Nanobody design against a GIY-YIG nuclease family protein

The nanobody covers a helical stretch rich in lysine and arginine, a neighbouring strand and the C-terminal tail of its target, a GIY-YIG nuclease family protein from an Omnitrophica bacterium. All structures and binding outcomes here come from computation, not measurement.

Target sequence: MMWYVYLLRCGNGALYTGISIDVATRVQQHQAGKGSSYVRQHGAQDVVYSEPHRTKSEAMKRECEIKGWTRRKKLGLFGTRLVPSA

Starting nanobody: QVQLQESGGGLVQPGGSLRLSCAASGDTEGVKEVGWYRQAPGHQRELVAVKPNEKEKMYTESVKGRFTISRDNARKMVYLQMNSLKPEDTAVYYCNAIEPDPTHHGGSEKYYWGQGTQVTVSS

Co-folded model of the target and the binder:
């Protein structure tokens, strides 16, 4: 059973980080106001990124890591290309 | 509140080098990410180099191997060493600092910008 770490774009431009085994169902819960209070306040728009993990524990570690990033770094998961130093 | 001031820009010949400095002042303890952006006339401001945290350095492809970002937390300084400069590097360079959103969702991050320093690379 795969666990997914996902980024959900909110109405205020925020990138909400969460985990789920079924991202489509989780997004419907957010859209119905049954998810986090942050997403309810700002509105669920669309999932802009997801990645699979084999266990909940691995997904939770990755979720915690991504939550620590700036928005600019989160956008790098599905947008702007950057390279490490040579 | 964080204030940023760039210095070190100027006129240089192709192949030359410059070192840009950015002095930070105010309440800098919340700053997580620092970076350099540039804007040429008629273009959008673009990311050049960034330190998203203390360990990582990342660069736009066009400056890889030529530019090096560094940060001195004790002196509250951010630097951009620019080597092998080309005419296409001509731009106003801006220092950037980011305080993360305490909710960790990015909706209320604080972005700080310097006023910019001109770099001109021409024969």
């Amino acid at each position: 059973m795969m666990w997914y770490v996902y980024l959900l774009r909110c109405g205020n431009g925020a990138l909400y980080t969460g985990i789920s085994i079924d991202v489509a169902t989780r997004v419907q819960q957010h859209q119905a106001g049954k998810g986090s209070s942050y997403v309810r306040q700002h509105g669920a728009q669309d999932v802009v990124y997801s990645e699979p993990h084999r266990t909940k524990s691995e997904a939770m570690k990755r979720e915690c890591e991504i939550k620590g990033w700036t928005r600019r770094k989160k956008l790098g998961l599905f947008g702007t290309r950057l390279v490490p130093s040579a | 509140q964080v204030q940023l001031q760039e210095s070190g820009g100027g006129l240089v010949q192709p192949g030359g080098s410059l070192r840009l400095s950015c002095a930070a002042s105010g309440d800098t303890e919340g700053v997580k990410e620092v970076g350099w952006y540039r804007q040429a006339p008629g273009h959008q401001r673009e990311l050049v180099a960034v330190k998203p945290n203390e360990k990582e350095k990342m660069y736009t492809e066009s400056v890889k191997g030529r530019f090096t970002i560094s940060r001195d937390n004790a002196r509250k300084m951010v630097y951009l060493q620019m080597n092998s400069l080309k005419p296409e590097d001509t731009a106003v360079y801006y220092c950037n600092a980011i305080e993360p959103d305490p909710t960790h969702h990015g909706g209320s991050e604080k972005y700080y910008w310097g006023q910019g320093t001109q770099v001109t690379v021409s024969s």

Residues are numbered sequentially along each chain, not by an antibody scheme. Changes are always in the binder, and each mutant is made from and compared with the parent sequence, the best design up to that point.

For V to Y at position 50 with T to S at position 103, the binding outlook is likely strongly negative. In the parent, V50 in CDR2 rests against target R72, and T103 in CDR3 against target Y38. The mutant cannot be placed reliably. Tyrosine may crowd the site or serine may offer too little surface, but the effects cannot be separated.

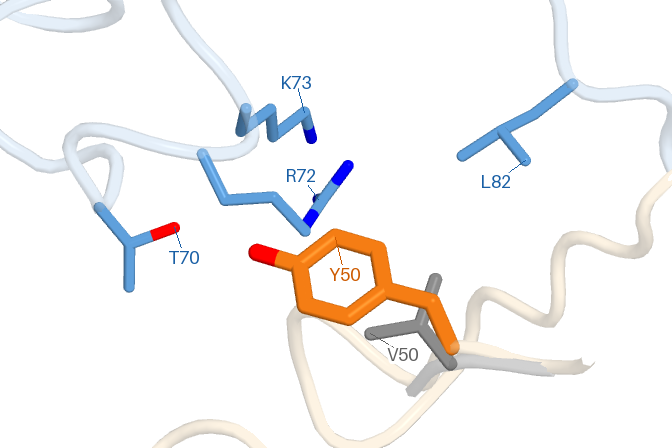
V to Y at position 50, overlaid on the parent pose near target T70, R72, K73 and L82, with the old side chain gray, the new one orange and target residues blue. In every panel, a dashed line is a polar contact in that particular model; the description keeps to bonds found in a majority of the models.

Against the parent sequence, H to Q at position 104 is predicted to give a poorer binder. This CDR3 histidine lies along target K67, hydrogen bonds to its backbone, and uses its own backbone to bond to target K74. With glutamine the binding mode is uncertain, so the ring may help seat the loop in this parent.

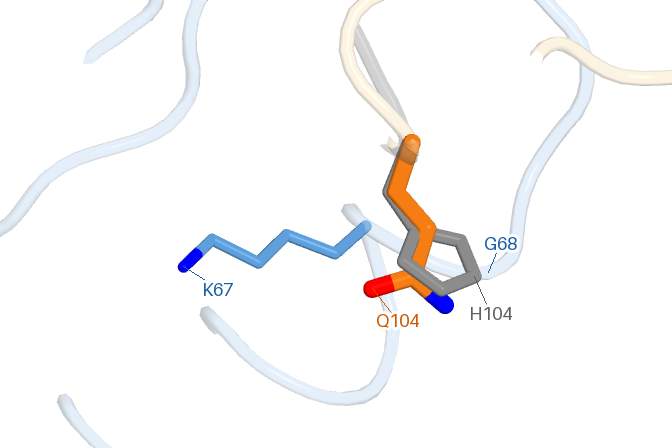
H to Q at position 104, with target K67 and G68.

Once P to T at position 52 and T to V at position 103 are introduced, the modelled interaction weakens greatly. P52 in CDR2 normally leans on target K73, and T103 on target Y38. No dependable complex emerges. Losing proline's rigidity or threonine's hydroxyl could each be responsible.

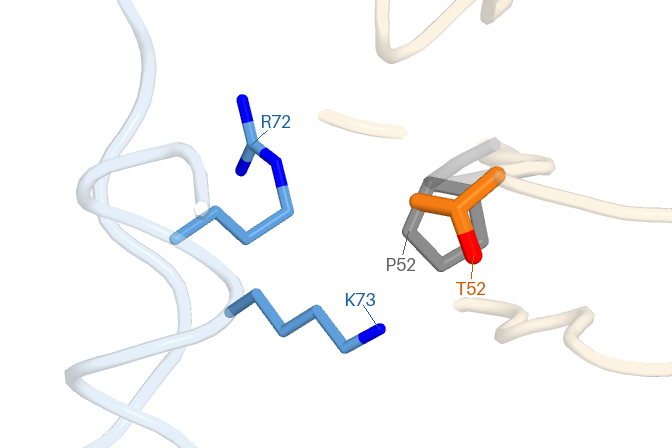
P to T at position 52, with target R72 and K73.

The binding outlook for E to D at position 109 is likely positive. The shorter CDR3 acid keeps the hydrogen bond to the backbone of target R71 but gives up glutamate's packing against T70 and R71. Binder K32 and H104 also lose their bonds to the backbones of target G68 and K67. These losses do not explain the gain, though aspartate may hold the remaining bond with less flexibility. D109 joins the parent sequence.

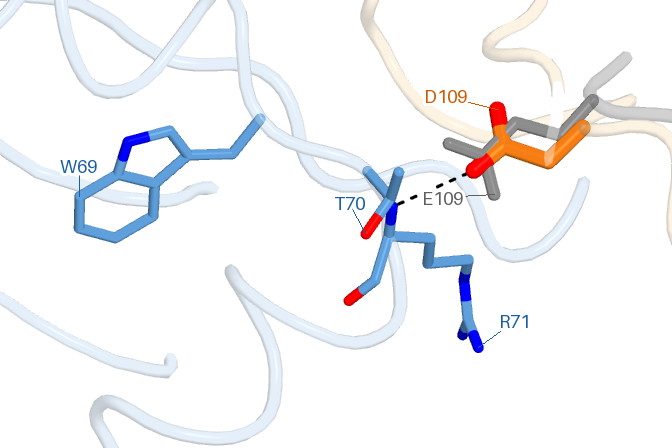
E to D at position 109, with target W69, T70 and R71.

Relative to this new parent, H to L at position 104 is expected to make a much poorer binder. H104 has a backbone hydrogen bond to target K74, whereas the leucine mutant has no trustworthy placement. A branched, nonpolar side chain may suit this lysine-rich edge badly.

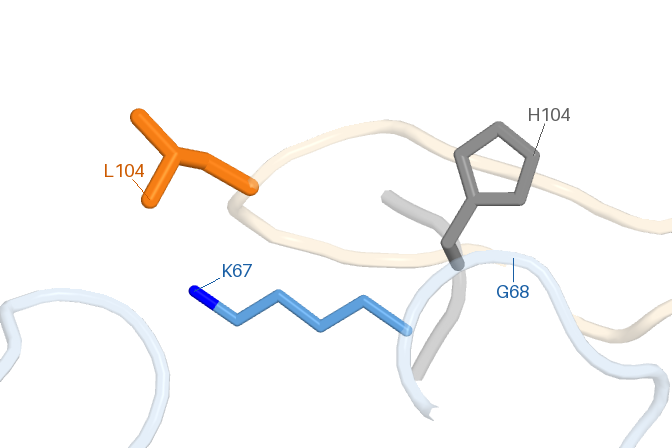
H to L at position 104, overlaid on the parent pose near target K67 and G68.

With Y to L at position 59, the predicted interaction stays about the same. Y59 in CDR2 pairs backbone to backbone with target V83 and touches S85, while leucine makes no consistent contact. This hold on the tail therefore seems to contribute little. The parent is kept.

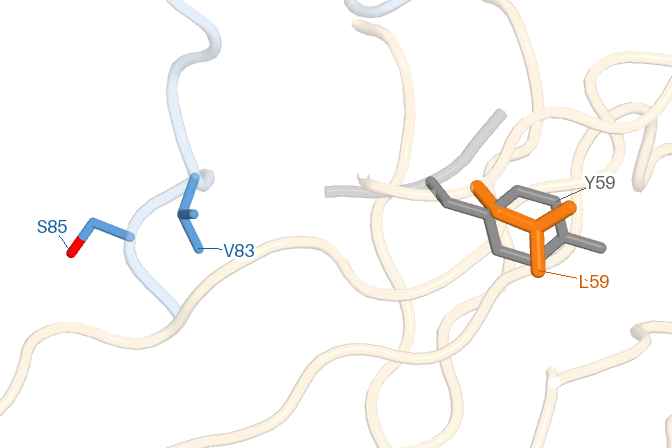
Y to L at position 59, with target V83 and S85.

P to E at position 52 has a likely negative binding outlook. Glutamate trades proline's packing against target K73 for a salt bridge to the same lysine. An exposed ion pair may be worth less than the shape proline gives CDR2.

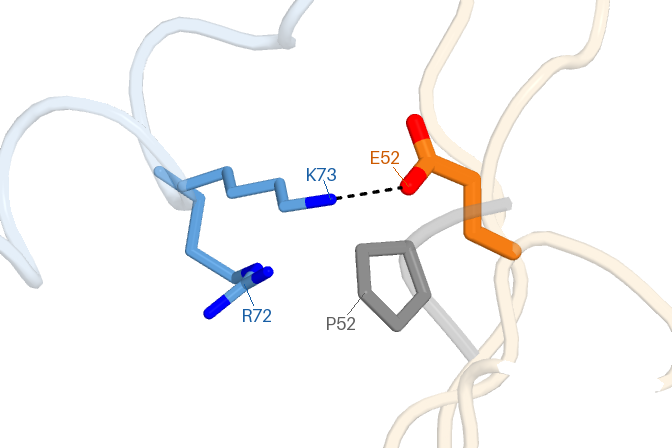
P to E at position 52, with target R72 and K73.

Compared with the parent, E to D at position 33 plus G to D at position 106 is predicted to yield a poorer binder. In CDR1, D33 retains its contacts with target T70 and the salt bridge to R72, but no longer lies against that arginine. In CDR3, where glycine only skims the target, D106 forms salt bridges to R71 and K74 and bonds to the L15 backbone.

Binder K32, Y37 and V50 gain contacts, but T103 leaves target Y38, and H104 and H105 lose their backbone bonds to target K74 and L15. The new charge pairs may come at the cost of CDR3's fit, although neither change is tested alone.

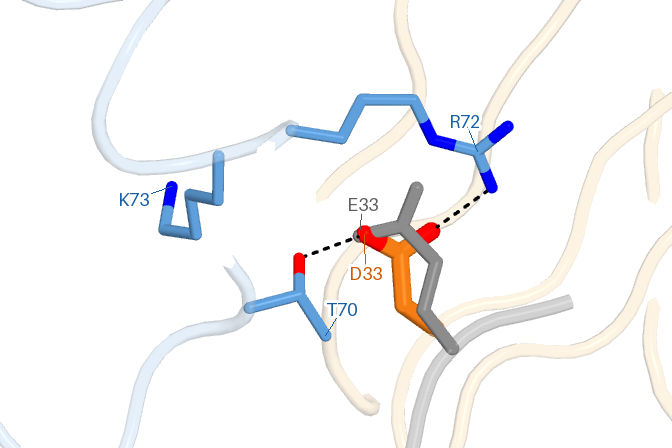
E to D at position 33, with target T70, R72 and K73.

After M to L at position 58 and H to G at position 105, the computed interaction is far weaker. M58 in CDR2 lies across target L82, V83 and P84. H105 in CDR3 pairs with the backbone of target L15 and nestles against Y16 and Y38. The mutant's position is unresolved. Removing a ring from between tyrosines is a plausible cause, but leucine may share the blame.

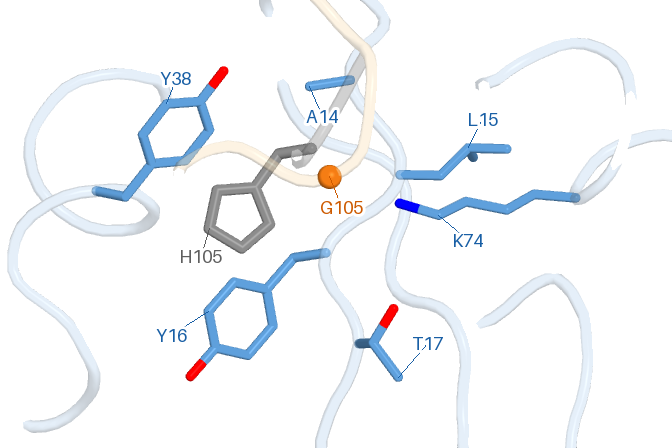
H to G at position 105, with target L15, Y16, Y38 and neighbours.

For G to V at position 107, the binding outlook is likely positive. This CDR3 glycine only grazes target N12, A14 and Y38, while valine settles against A14. Binder P100 also comes to rest on target T70, and T103 leaves target Y38. A small hydrophobic side chain probably fills spare room and steadies the loop. V107 is carried forward.

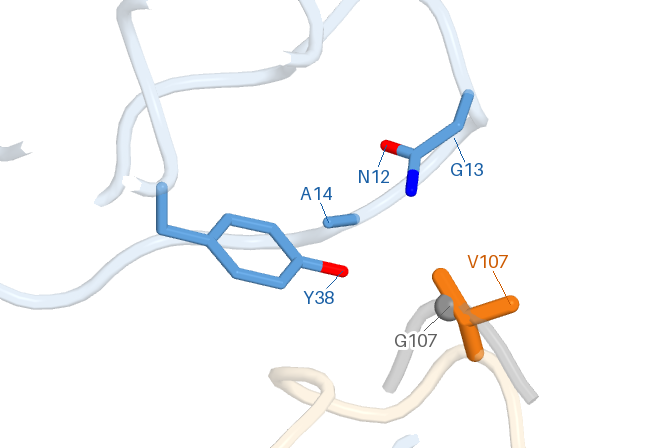
G to V at position 107, with target N12, G13, A14 and Y38.

Against the updated parent, P to D at position 100 with H to G at position 105 is predicted to leave a much poorer binder. These CDR3 changes remove the proline touching target T70 and the ring beside target Y16 and Y38, and no reliable arrangement results. Both mutants with G105 fare badly, which points to the histidine without isolating it.

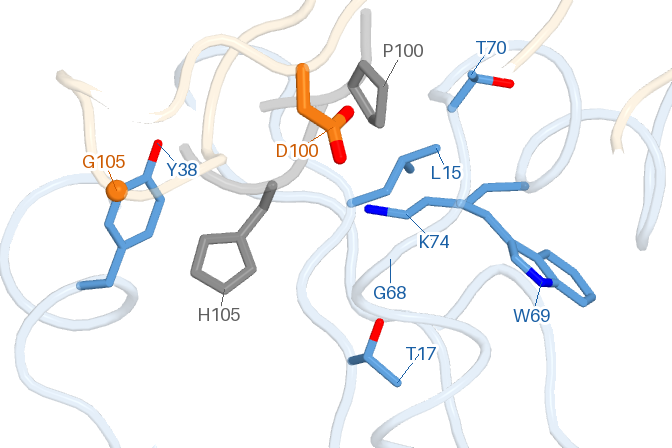
H to G at position 105 and P to D at position 100, overlaid on the parent pose near target L15, Y38, T70 and K74.

Once V to I at position 50 and Y to T at position 111 are made, the predicted interaction weakens. The larger I50 keeps valine's contact with target R72 and also reaches L82, while T111 in CDR3 loses tyrosine's faint contact with R72. Binder K57, K64 and G106 gain hydrogen bonds, but E33 fits less closely against target T70 and M58 leaves V83. These mixed shifts offer no clear explanation.

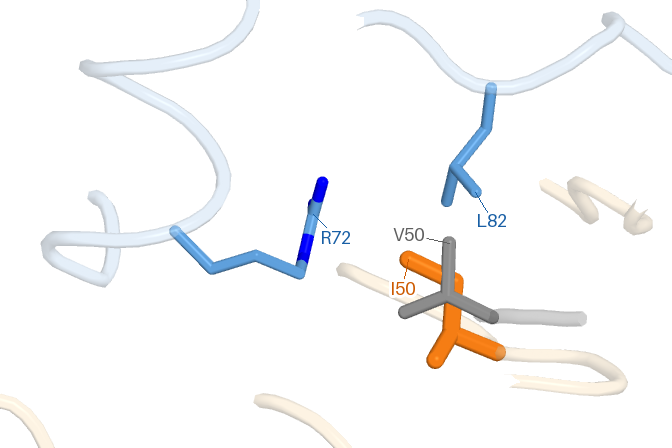
V to I at position 50, with target R72 and L82.

I to Q at position 98 with H to I at position 105 has a likely strongly negative binding outlook. I98 in CDR3 sits against target T70, which glutamine merely brushes. I105 preserves the pairing with target L15 and the Y38 contact, but exchanges Y16 for A14. Binder G106 gains a backbone bond to target R71. Backbone bonds apparently cannot make up for lost side-chain fit at one or both positions.

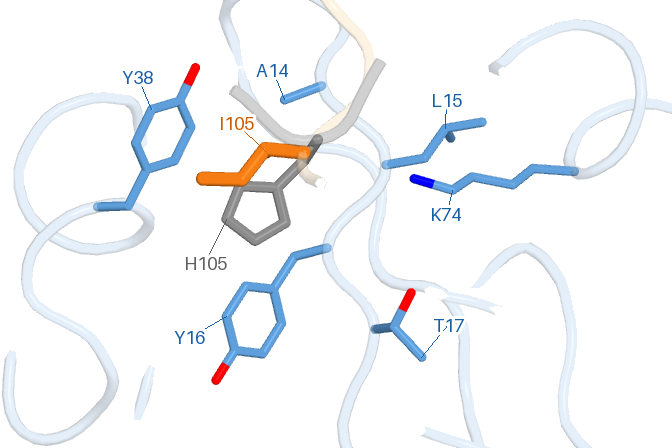
H to I at position 105, with target A14, L15, Y16 and Y38.

Next to the parent, K to I at position 57 is expected to produce a much poorer binder. K57 in CDR2 has only marginal contact with target V83, P84 and S85, and isoleucine has none that persists. Binder M58 loses V83 and P84, and framework K64 loses V83. The effect seems indirect, perhaps through a change in CDR2's shape.

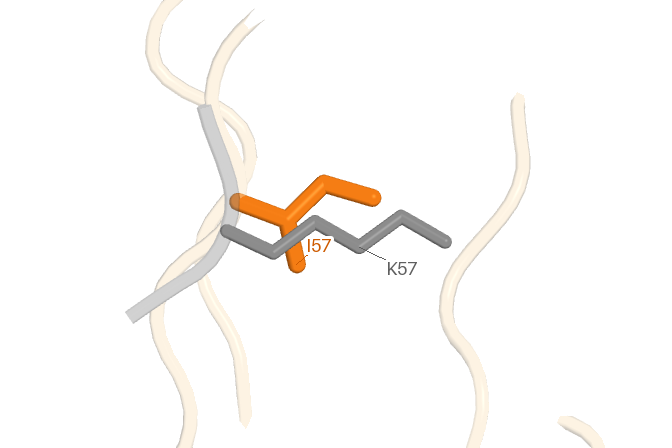
K to I at position 57, with no target residue near enough to be drawn.

When E to L at position 33 is introduced, the modelled interaction weakens sharply. E33 fits against target T70 and R72, hydrogen bonding to the first and forming a salt bridge with the second. Leucine can make neither polar interaction, which probably explains why the mutant finds no convincing pose.

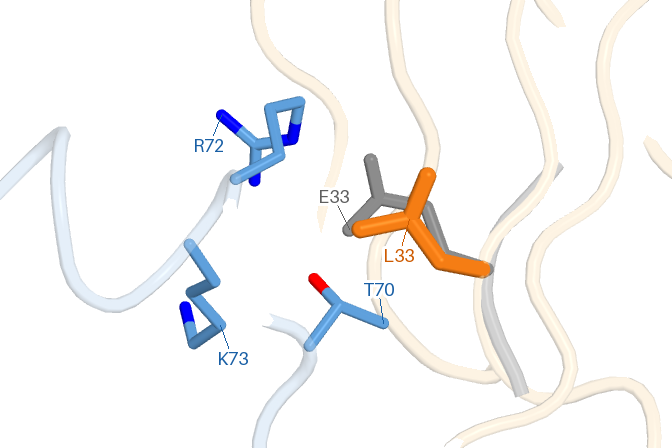
E to L at position 33, overlaid on the parent pose near target T70, R72 and K73.

For P to E at position 52, now in the parent carrying V107, the binding outlook is likely negative. This time glutamate keeps the packing against target K73 as well as adding the salt bridge, and binder V107 reaches target N12. A decline despite extra contacts again suggests that proline matters for loop shape.

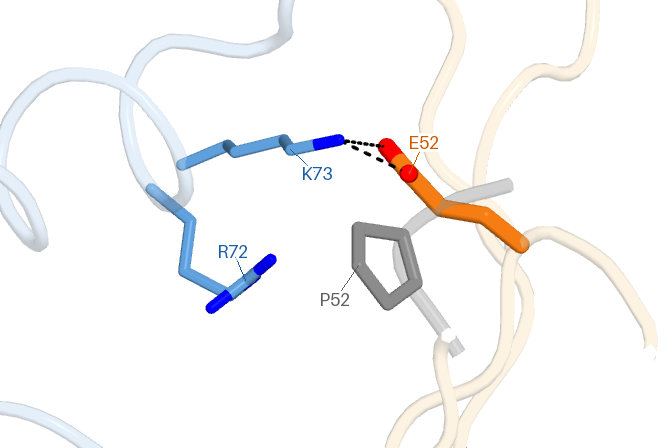
P to E at position 52, with target R72 and K73.

Against the parent sequence, M to E at position 58 with H to Q at position 104 is predicted to give a better binder. Position 58 leaves target L82, V83 and P84 to form salt bridges with R72 and K73. H104's backbone bond, which in this parent goes to target Y38, gives way to a Q104 backbone bond to K74 and packing against K67.

The pose shifts, so binder L47 and Y59 release the tail and V50 leaves target R72. Binder G106 gains a backbone bond to target R71, while E56 comes near the like-charged target E65. Since Q104 alone was unfavorable in an earlier parent, E58's charge pairing is a plausible driver, but it is never isolated. Both changes are kept.

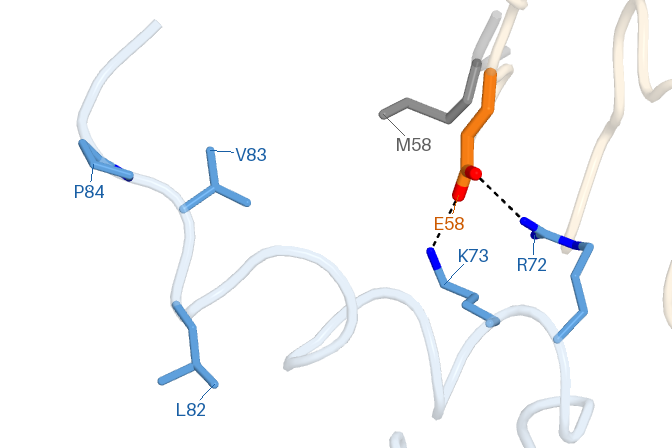
M to E at position 58, with target R72, K73, L82, V83 and P84.

The best design overall carries E58, Q104, V107 and D109. It is predicted to bind far better than the starting nanobody, with a confidently modelled interface.

Final sequence: QVQLQESGGGLVQPGGSLRLSCAASGDTEGVKEVGWYRQAPGHQRELVAVKPNEKEKEYTESVKGRFTISRDNARKMVYLQMNSLKPEDTAVYYCNAIEPDPTQHGVSDKYYWGQGTQVTVSS

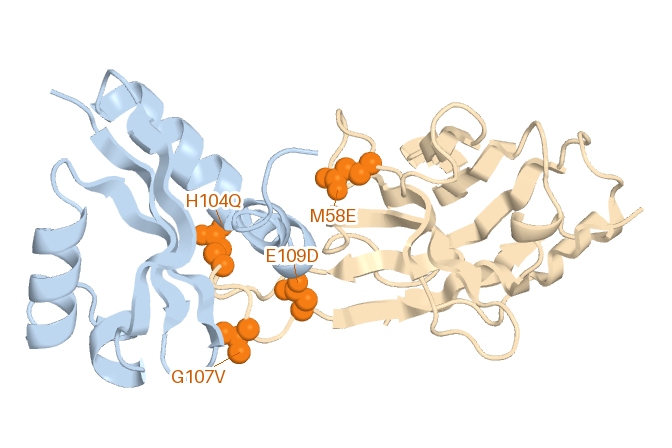
The whole final complex, with the target pale blue, the binder pale orange and side chains that differ from the start as orange spheres.

The predictions favor a binder that meets target R72 and K73 with acids at positions 33, 56 and 58, while keeping proline at 52. Glutamate at 33 and isoleucine at 98 cover target T70. In CDR3 they favor histidine at 105 against target Y16 and Y38, with its backbone paired to L15, valine at 107 against A14, and aspartate at 109 bonded to the R71 backbone. Position 104 appears to need a polar side chain, with glutamine favored only alongside E58. The best design does without the earlier contacts to the target's tail.

The predictions argue against hydrophobic replacements at positions 33, 57 and 104, and, less directly, against removing H105. They also discourage adding acids wherever a target lysine or arginine is in reach, since the mutants with new salt bridges from positions 52 and 106 are computed to bind less well.